Target, the fungal U6 snRNA-associated Sm-like protein LSm6: MENGALQQGEGKDPSSFLSEIIGSKVIVKLNNSLVFKGELQSVDGYMNIALEKCEEWVHGKKKTVHGDAFVRGNNVMYISADESA

Starting binder, a nanobody: AVQLQASGGGFVQPGGSLRLSCAASGFTFSLHLMGWFRQAPGKEREFVSYITGKRGSTVYADSVKGRFTISRDNSKNTVYLQMNSLRAEDTATYYCAKNEYLGPPPGELEGYYWGQGTQVTVSS

Modelled complex:
Amino acid sequence: MENGALQQGEGKDPSSFLSEIIGSKVIVKLNNSLVFKGELQSVDGYMNIALEKCEEWVHGKKKTVHGDAFVRGNNVMYISADESA
Amino acid sequence: AVQLQASGGGFVQPGGSLRLSCAASGFTFSLHLMGWFRQAPGKEREFVSYITGKRGSTVYADSVKGRFTISRDNSKNTVYLQMNSLRAEDTATYYCAKNEYLGPPPGELEGYYWGQGTQVTVSS
């Protein structure tokens, strides 16, 4: 038996769950372990993400400030809320 | 720290009603999908319902659709489950859950944070 209840988002665009949080400060973890912190500016149907005021973090330390950044959806491991703000 | 406190369980006859509540703290409540899961003895935890953070979009397991209603009050950091027309097979411990990450509901149970459960027993 499959977990059919967890598939009830079937037919709904996954990016729609992120569109309601546009403007929020988020942490984006990439598959290669890079971490970006920034304000979610946009998300499209391919889960590509635009961030504002983006900071690149490595091993808990800020390494680079990018300003605006674009992250391809296939590189994203997860997105979390940035509770430090 | 994240805290989820479920309450409102009890004993009820078939056809009866109960309302569960889950008080949440330690995170930005309005950004997170909240859900209810349940676990009968000897069974795996199963999905019951979820509700999205700001839009309040809801999804229900087929077994509870039409009988259960999930809702949330973002001003009180509380999610609710109104359970009507209860059946013996609804007997379980009910758990309040929040998604760990933002975005679509997790496909696996470990993608959720869990509170303490509240027991619901439906018996004549």
């Amino acid at each position: 038996m499959e977990n059919g209840a967890l598939q009830q988002g079937e037919g709904k665009d996954p990016s729609s769950f992120l569109s309601e949080i546009i403007g929020s400060k988020v942490i984006v973890k990439l598959n290669n372990s890079l971490v970006f912190k920034g304000e979610l500016q946009s998300v499209d149907g391919y889960m590509n993400i635009a961030l504002e005021k983006c900071e690149e973090w490595v091993h808990g330390k800020k390494k680079t400030v990018h300003g605006d950044a674009f992250v391809r959806g296939n590189n994203v491991m997860y997105i979390s809320a940035d509770e430090s703000a | 720290a994240v805290q989820l406190q479920a309450s409102g369980g009890g004993f009820v006859q078939p056809g009866g009603s109960l309302r569960l509540s889950c008080a949440a703290s330690g995170f930005t409540f309005s950004l997170h999908l909240m859900g209810w899961f349940r676990q009968a003895p000897g069974k795996e935890r199963e999905f019951v319902s979820y509700i999205t953070g700001k839009r309040g979009s809801t999804v229900y397991a087929d077994s509870v659709k039409g009988r259960f209603t999930i809702s949330r009050d973002n001003s009180k950091n509380t999610v609710y489950l109104q359970m009507n027309s209860l059946r013996a097979e609804d007997t379980a411990t009910y758990y309040c859950a929040k998604n760990e990450y933002l975005g679509p509901p997790p496909g696996e149970l470990e993608g959720y944070y869990w509170g303490q459960g509240t027991q619901v027993t439906v018996s004549s």

The site centres on a helical stretch of the target bearing Phe17, Glu20 and Ile21, and a strand running from Tyr78 to Ala81. The binder's CDR2 meets the helix, CDR3 spans helix and strand, CDR1 reaches target Glu83, and the framework covers target Leu6. Numbering is sequential along each chain and follows no antibody scheme.

All structures and binding effects here are computed predictions, not measurements. Each round is compared with the working design, the best so far.

## Round 1: Pro104

With Pro104 changed to Leu, the binder is expected to bind less tightly. This CDR3 proline rests against target Pro14 and Phe17, and the variant cannot be placed reliably. The rigid ring may hold the loop in shape, and it stays.

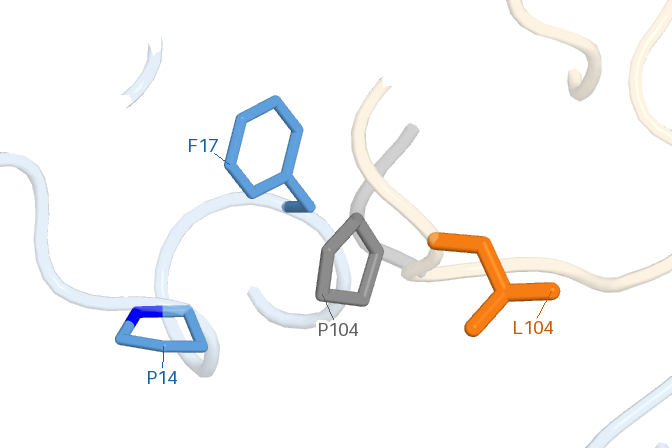
Pro104 to Leu overlaid on the earlier pose, with the old side chain gray, the new one orange, and target Pro14 and Phe17 blue. Each close-up shows one of several predicted models, with close polar atoms joined by dashes; a bond that most other predictions lack is treated as absent in the text.

## Round 2: Arg55, Val59 and Leu102

Changing Arg55 to Ser, Val59 to Tyr and Leu102 to Tyr seems to hurt predicted binding badly. In CDR2, Arg55 lies against target Glu20 and Val59 grazes target Gln8. Leu102 in CDR3 nestles among target Ile21, Ile79, Ser80 and Ala81, with a backbone-to-backbone hydrogen bond to Ile79. Tyrosine may crowd that spot, but no dependable structure emerges and the effects cannot be separated. All three are dropped.

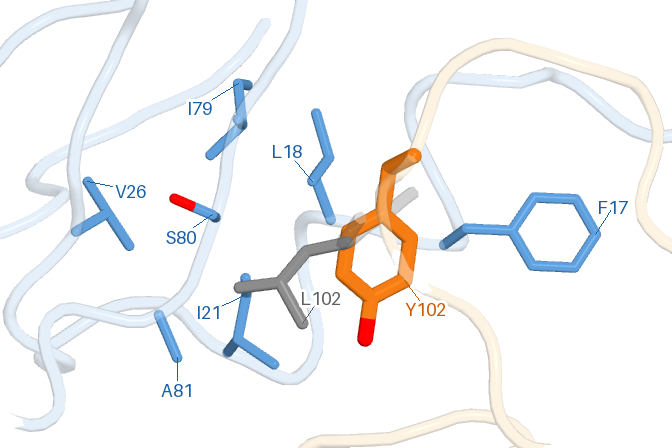
Leu102 to Tyr overlaid on the earlier pose, near target Ile21 and Ile79.

## Round 3: Lys54

If Lys54 is changed to Glu, the binder is predicted to bind less strongly. This CDR2 lysine leans on target Glu20 and hydrogen-bonds to it through the backbone. The variant's placement is uncertain, but repulsion between neighbouring acids is a plausible cause. Lysine stays.

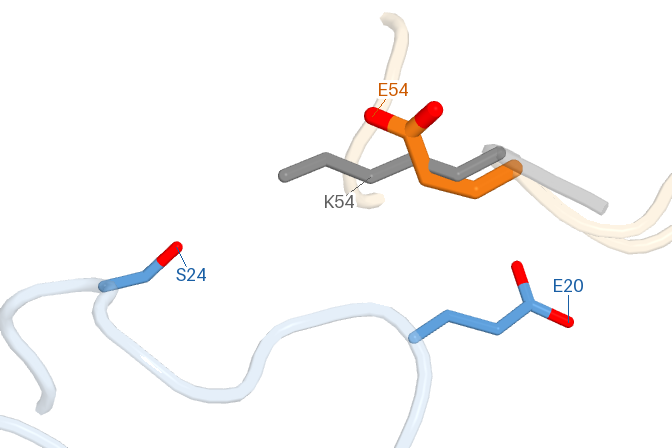
Lys54 to Glu, beside target Glu20 and Ser24.

## Round 4: Glu108

For Glu108 to Thr, the computed result is a gain in binding over the working design. The CDR3 glutamate only brushes target Leu6, and threonine makes no lasting contact, so local contacts do not explain the gain. Elsewhere, binder Leu33 settles onto target Phe17, while binder Lys54 stops leaning on target Glu20. Thr108 joins the working design.

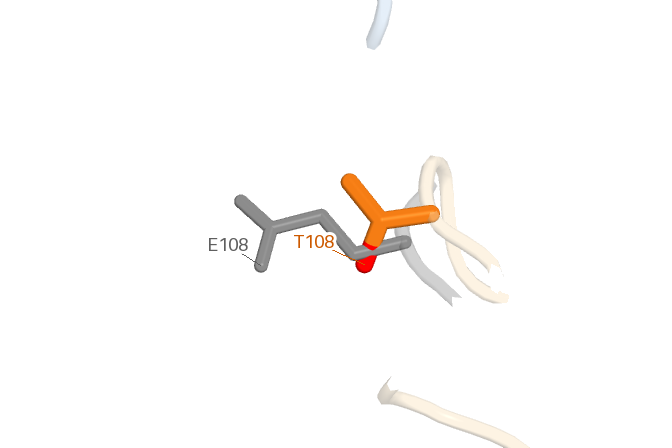
Glu108 to Thr, with no target residue near enough to draw.

## Round 5: Gly103

Changing Gly103 to Leu is predicted to lower binding sharply. This CDR3 glycine skims target Phe17 and Leu18, and the variant has no convincing fit. Even beside hydrophobic residues, there may be no room for a side chain, or the loop may need glycine's backbone freedom. Glycine stays.

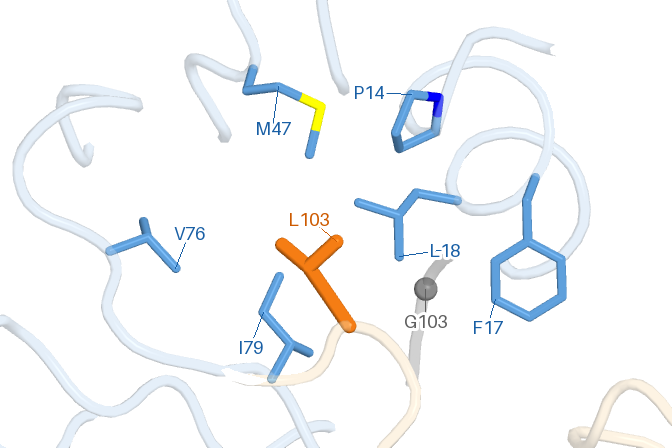
Gly103 to Leu, among target Phe17, Leu18, Met47 and Ile79.

## Round 6: Lys54

Lys54 to Arg appears inconsequential for predicted binding. Arginine keeps the backbone hydrogen bond to target Glu20 and adds packing against target Glu20 and Ile21, to no clear benefit. Together with round 3, this suggests that charge matters more here than extra contact. The working design keeps lysine.

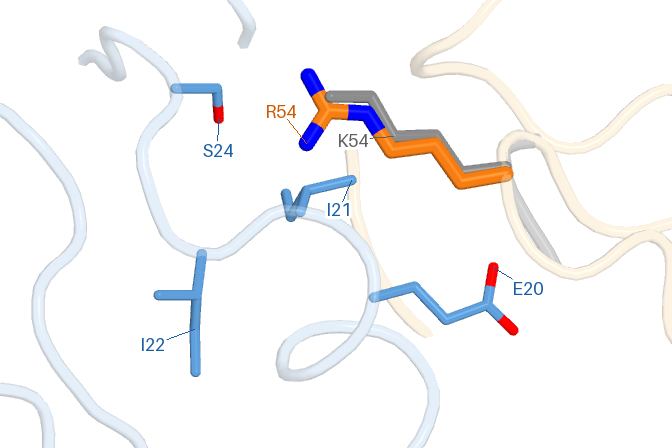
Lys54 to Arg, beside target Glu20 and Ile21.

## Round 7: Gly53, Gly56 and Leu102

With Gly53 to Arg, Gly56 to Ile and Leu102 to Phe, the binder is expected to bind far less tightly. The CDR2 glycines have little or no target contact, whereas Leu102 sits between the target's helix and strand. The variant cannot be positioned with confidence. Added bulk in either loop could be responsible, and the set is discarded.

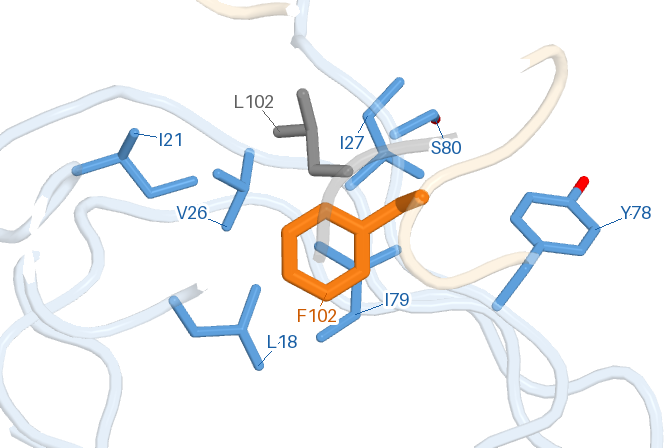
Leu102 to Phe overlaid on the earlier pose, near target Leu18, Ile21 and Ile79.

## Round 8: Tyr101

The Tyr101 to Trp substitution seems to hurt modelled binding severely. This CDR3 tyrosine lies against target Tyr78, and no trustworthy complex is found with tryptophan. Aromatic character alone is apparently not enough, perhaps because the larger ring fits poorly. Tyrosine stays.

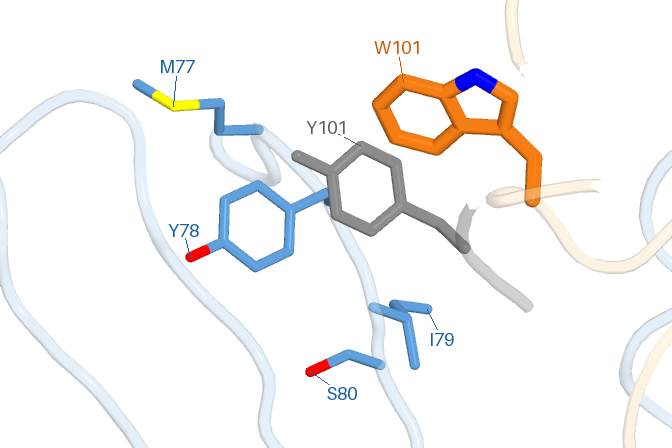
Tyr101 to Trp overlaid on the earlier pose, beside target Tyr78.

## Round 9: His32

If His32 is changed to Tyr, the binder is predicted to bind more strongly. The CDR1 histidine hardly reaches target Ala81 and Glu83. Tyrosine presses against Ala81 and hydrogen-bonds to its backbone, probably thanks to its longer reach and hydroxyl group. Binder Gly53 also gains a backbone hydrogen bond to target Glu20. Tyr32 is carried forward.

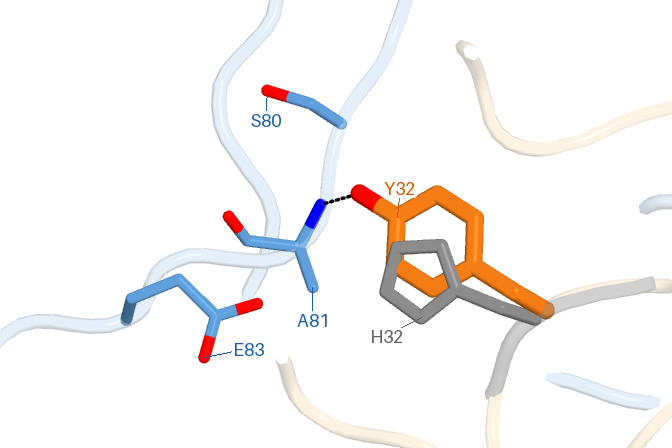
His32 to Tyr, near target Ser80, Ala81 and Glu83.

## Round 10: Leu109

For Leu109 to Pro, the computed result is a large loss of binding. This CDR3 leucine contacts target Leu6, while the variant's contacts cannot be read reliably. Proline restricts the backbone and may distort the loop, so it is not adopted.

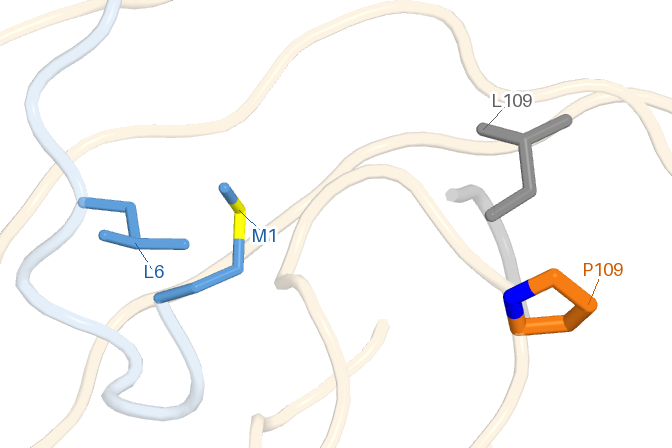
Leu109 to Pro, near target Met1 and Leu6.

## Round 11: Tyr101, Leu102 and Tyr112

Introducing Tyr101 to Phe, Leu102 to Tyr and Tyr112 to Glu is predicted to lower binding greatly. Tyr101 and Leu102 engage the target's strand, and Tyr112 rests on target Leu6. No clear binding arrangement remains, and any of these CDR3 substitutions could contribute. None is kept.

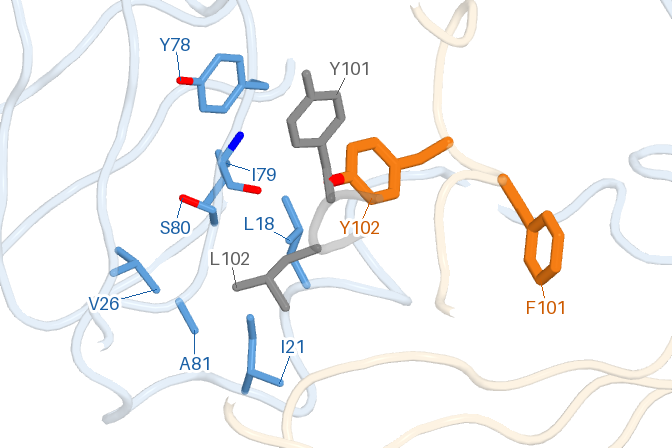
Leu102 to Tyr and Tyr101 to Phe overlaid on the earlier pose, near target Ile21, Tyr78 and Ile79.

## Round 12: Thr52

Thr52 to Arg appears highly detrimental to predicted binding. This CDR2 threonine touches target Phe17 and hydrogen-bonds to target Glu20. Arginine forms a salt bridge with Glu20 and hydrogen bonds with target Ser16, but brings its positive charge close to target Lys12. Binder Tyr50 also loses contact with Phe17, and binder Gly53 and Lys54 lose their backbone bonds to Glu20. These costs seem to outweigh the new bonds, and threonine stays.

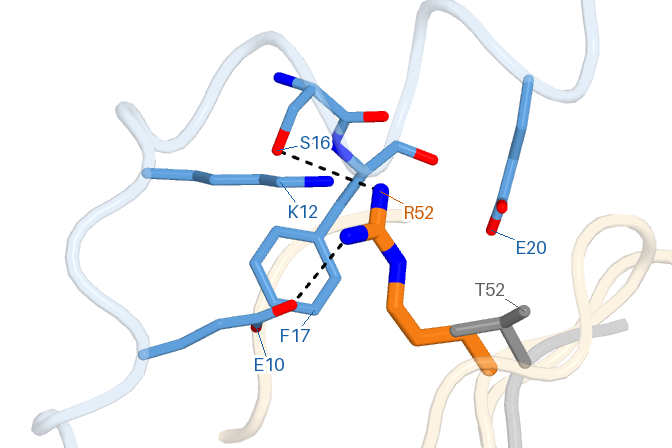
Thr52 to Arg, among target Lys12, Ser16, Phe17 and Glu20.

## Round 13: Thr52

With Thr52 changed to Ser, the binder is expected to bind about as tightly. Serine gives up the contact with target Phe17 but keeps the hydrogen bond to target Glu20, suggesting that a small hydroxyl side chain suffices. The working design is unchanged.

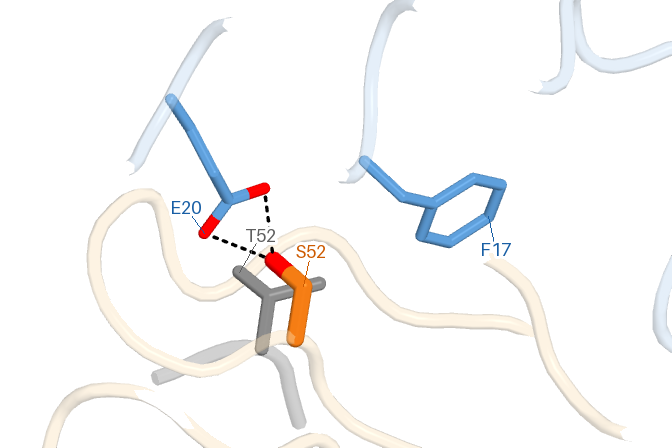
Thr52 to Ser, beside target Phe17 and Glu20.

## Round 14: Thr52, Arg55 and Gly103

Changing Thr52 to Asn, Arg55 to His and Gly103 to Ile seems to hurt predicted binding greatly. Thr52 and Arg55 both hold target Glu20, and Gly103 lies close to the target's helix. The variant yields no reliable complex. Bulk at position 103 echoes round 5, though the CDR2 substitutions may also matter. The set is dropped.

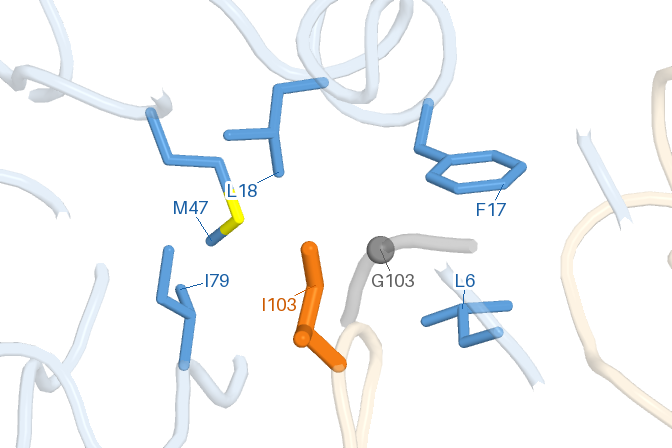
Gly103 to Ile, near target Phe17, Leu18 and Met47.

## Round 15: Thr28, Gly107 and Leu109

If Thr28 is changed to His, Gly107 to Gln and Leu109 to Tyr, the binder is predicted to bind more strongly. His28 in CDR1 keeps the backbone hydrogen bond to target Glu83 but loses threonine's side-chain bond. In CDR3, Gln107 grazes target Asn3 as well as Leu6, and Tyr109 touches Leu6 more lightly than leucine does.

These contacts do not explain the gain. It may come from nearby, where binder Tyr112 and the backbone of binder Pro106 now hydrogen-bond to target Gln8, although binder Gly53 loses its bond to target Glu20. All three substitutions are carried forward, with none credited alone.

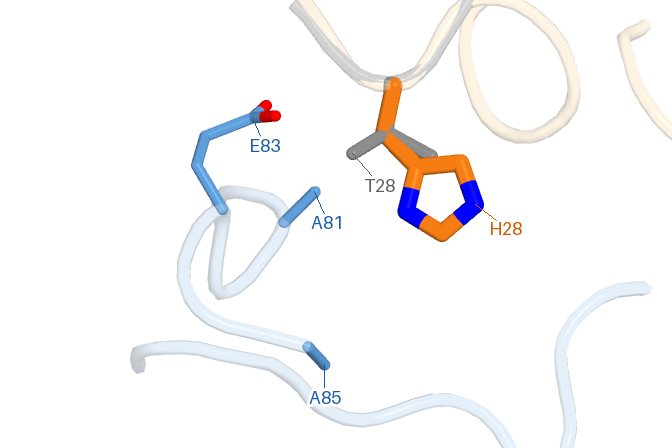
Thr28 to His, near target Ala81, Glu83 and Ala85.

## Round 16: Tyr101

For Tyr101 to Asp, the computed result is a steep loss of binding. Aspartate still touches target Tyr78, but a short, charged group is probably a poor replacement for a broad ring against an aromatic partner. Tyrosine stays.

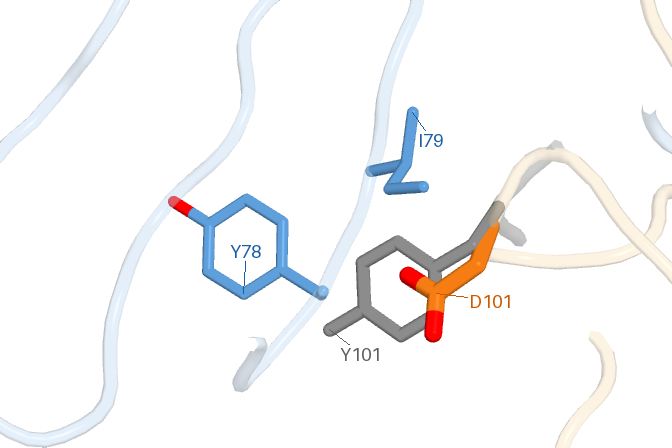
Tyr101 to Asp, beside target Tyr78 and Ile79.

## Round 17: His28, Tyr32 and Arg55

Introducing His28 to Thr, Tyr32 to Phe and Arg55 to Gly is expected to lower binding sharply. His28 holds target Glu83 through its backbone, as threonine also can. Phenylalanine, however, lacks the hydroxyl that bonds to target Ala81, and glycine has no side chain to lay against target Glu20. These are only possible causes, since the variant's structure is uncertain. None of the three is kept.

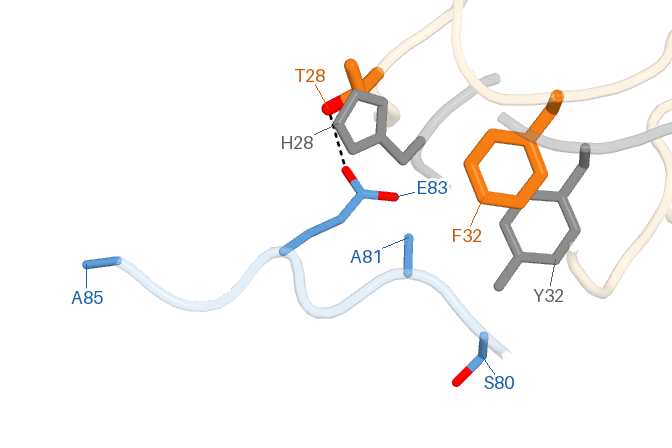
Tyr32 to Phe and His28 to Thr, near target Ala81 and Glu83.

## Round 18: Tyr32, Val59 and Tyr109

Combining Tyr32 to Gln, Val59 to Asn and Tyr109 to Asp appears very detrimental to predicted binding. In the working design, these residues respectively hold target Ala81, rest on target Glu10 and brush target Leu6. The more polar replacements may weaken that packing, but there is no credible complex to confirm it. The set is discarded.

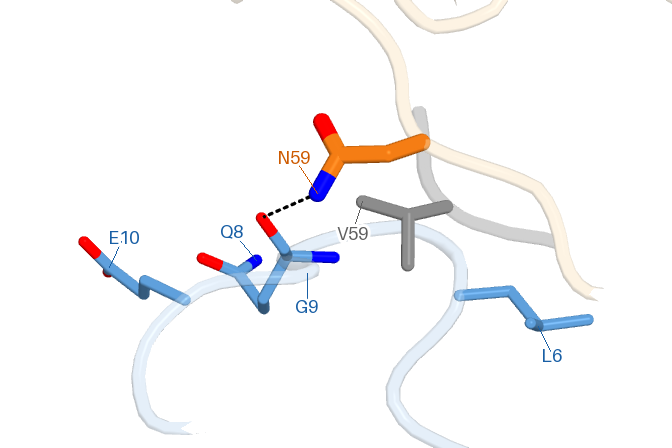
Val59 to Asn, near target Gln8, Gly9 and Glu10.

## Round 19: Tyr32, Tyr50 and Tyr101

With Tyr32 to Phe, Tyr50 to Thr and Tyr101 to Val, the binder is expected to bind much less tightly. Tyr50 in CDR2 spans target Gln8, Glu10 and Phe17, while the other tyrosines meet target Ala81 and Tyr78. The variant cannot be placed securely. The lost rings or the hydroxyl at position 32 could each matter, and all three tyrosines stay.

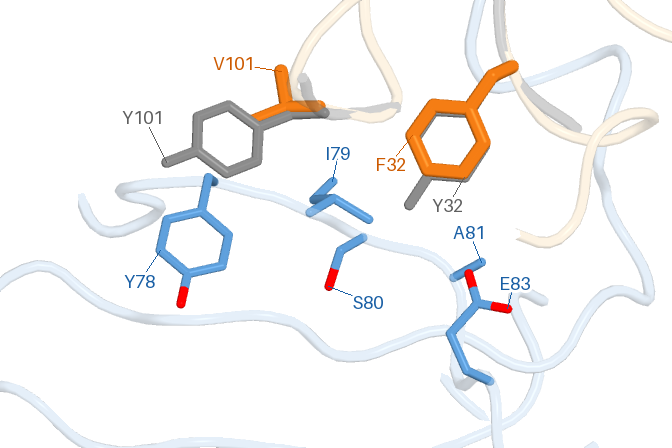
Tyr32 to Phe and Tyr101 to Val overlaid on the earlier pose, near target Tyr78 and Ala81.

## What the predictions favor

The best design overall carries Thr28 to His, His32 to Tyr, Gly107 to Gln, Glu108 to Thr and Leu109 to Tyr. It is predicted to bind far better than the start, with moderate confidence in its modelled interface.

Final binder: AVQLQASGGGFVQPGGSLRLSCAASGFHFSLYLMGWFRQAPGKEREFVSYITGKRGSTVYADSVKGRFTISRDNSKNTVYLQMNSLRAEDTATYYCAKNEYLGPPPQTYEGYYWGQGTQVTVSS

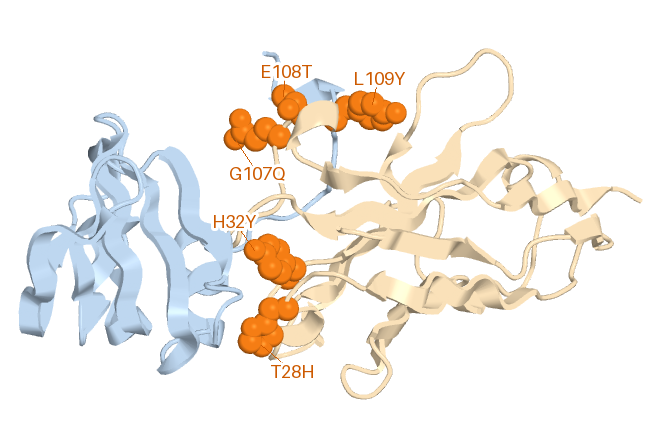
The final complex, with the target pale blue, the binder pale orange and the side chains that differ from the start as orange spheres.

The predictions favor a binder that covers the hydrophobic surface around target Phe17 and Ile21 and pairs with the strand at target Ile79. CDR3 does much of this with Tyr101, Leu102, Gly103, Pro104 and Pro105. Single substitutions support tyrosine at 101, glycine at 103 and proline at 104. Leucine also looks preferable to an aromatic ring at 102, though it is only ever changed alongside other residues.

Around this core, the predictions favor tyrosine at binder position 32 to reach the backbone of target Ala81. Facing target Glu20, they favor threonine or serine at 52 and lysine or arginine at 54, with binder Arg55 alongside. Binder Leu33 and Tyr50 add cover for target Phe17. At the edges, threonine is preferred to glutamate at 108, and His28, Gln107 and Tyr109 are supported as a set.

The changes to avoid in the binder are acids at 54 or 101, extra bulk at 52, 101 or 103, leucine at 104 and proline at 109. New contacts, even a salt bridge, may not pay when they unsettle the binder's hold on target Phe17 and Glu20.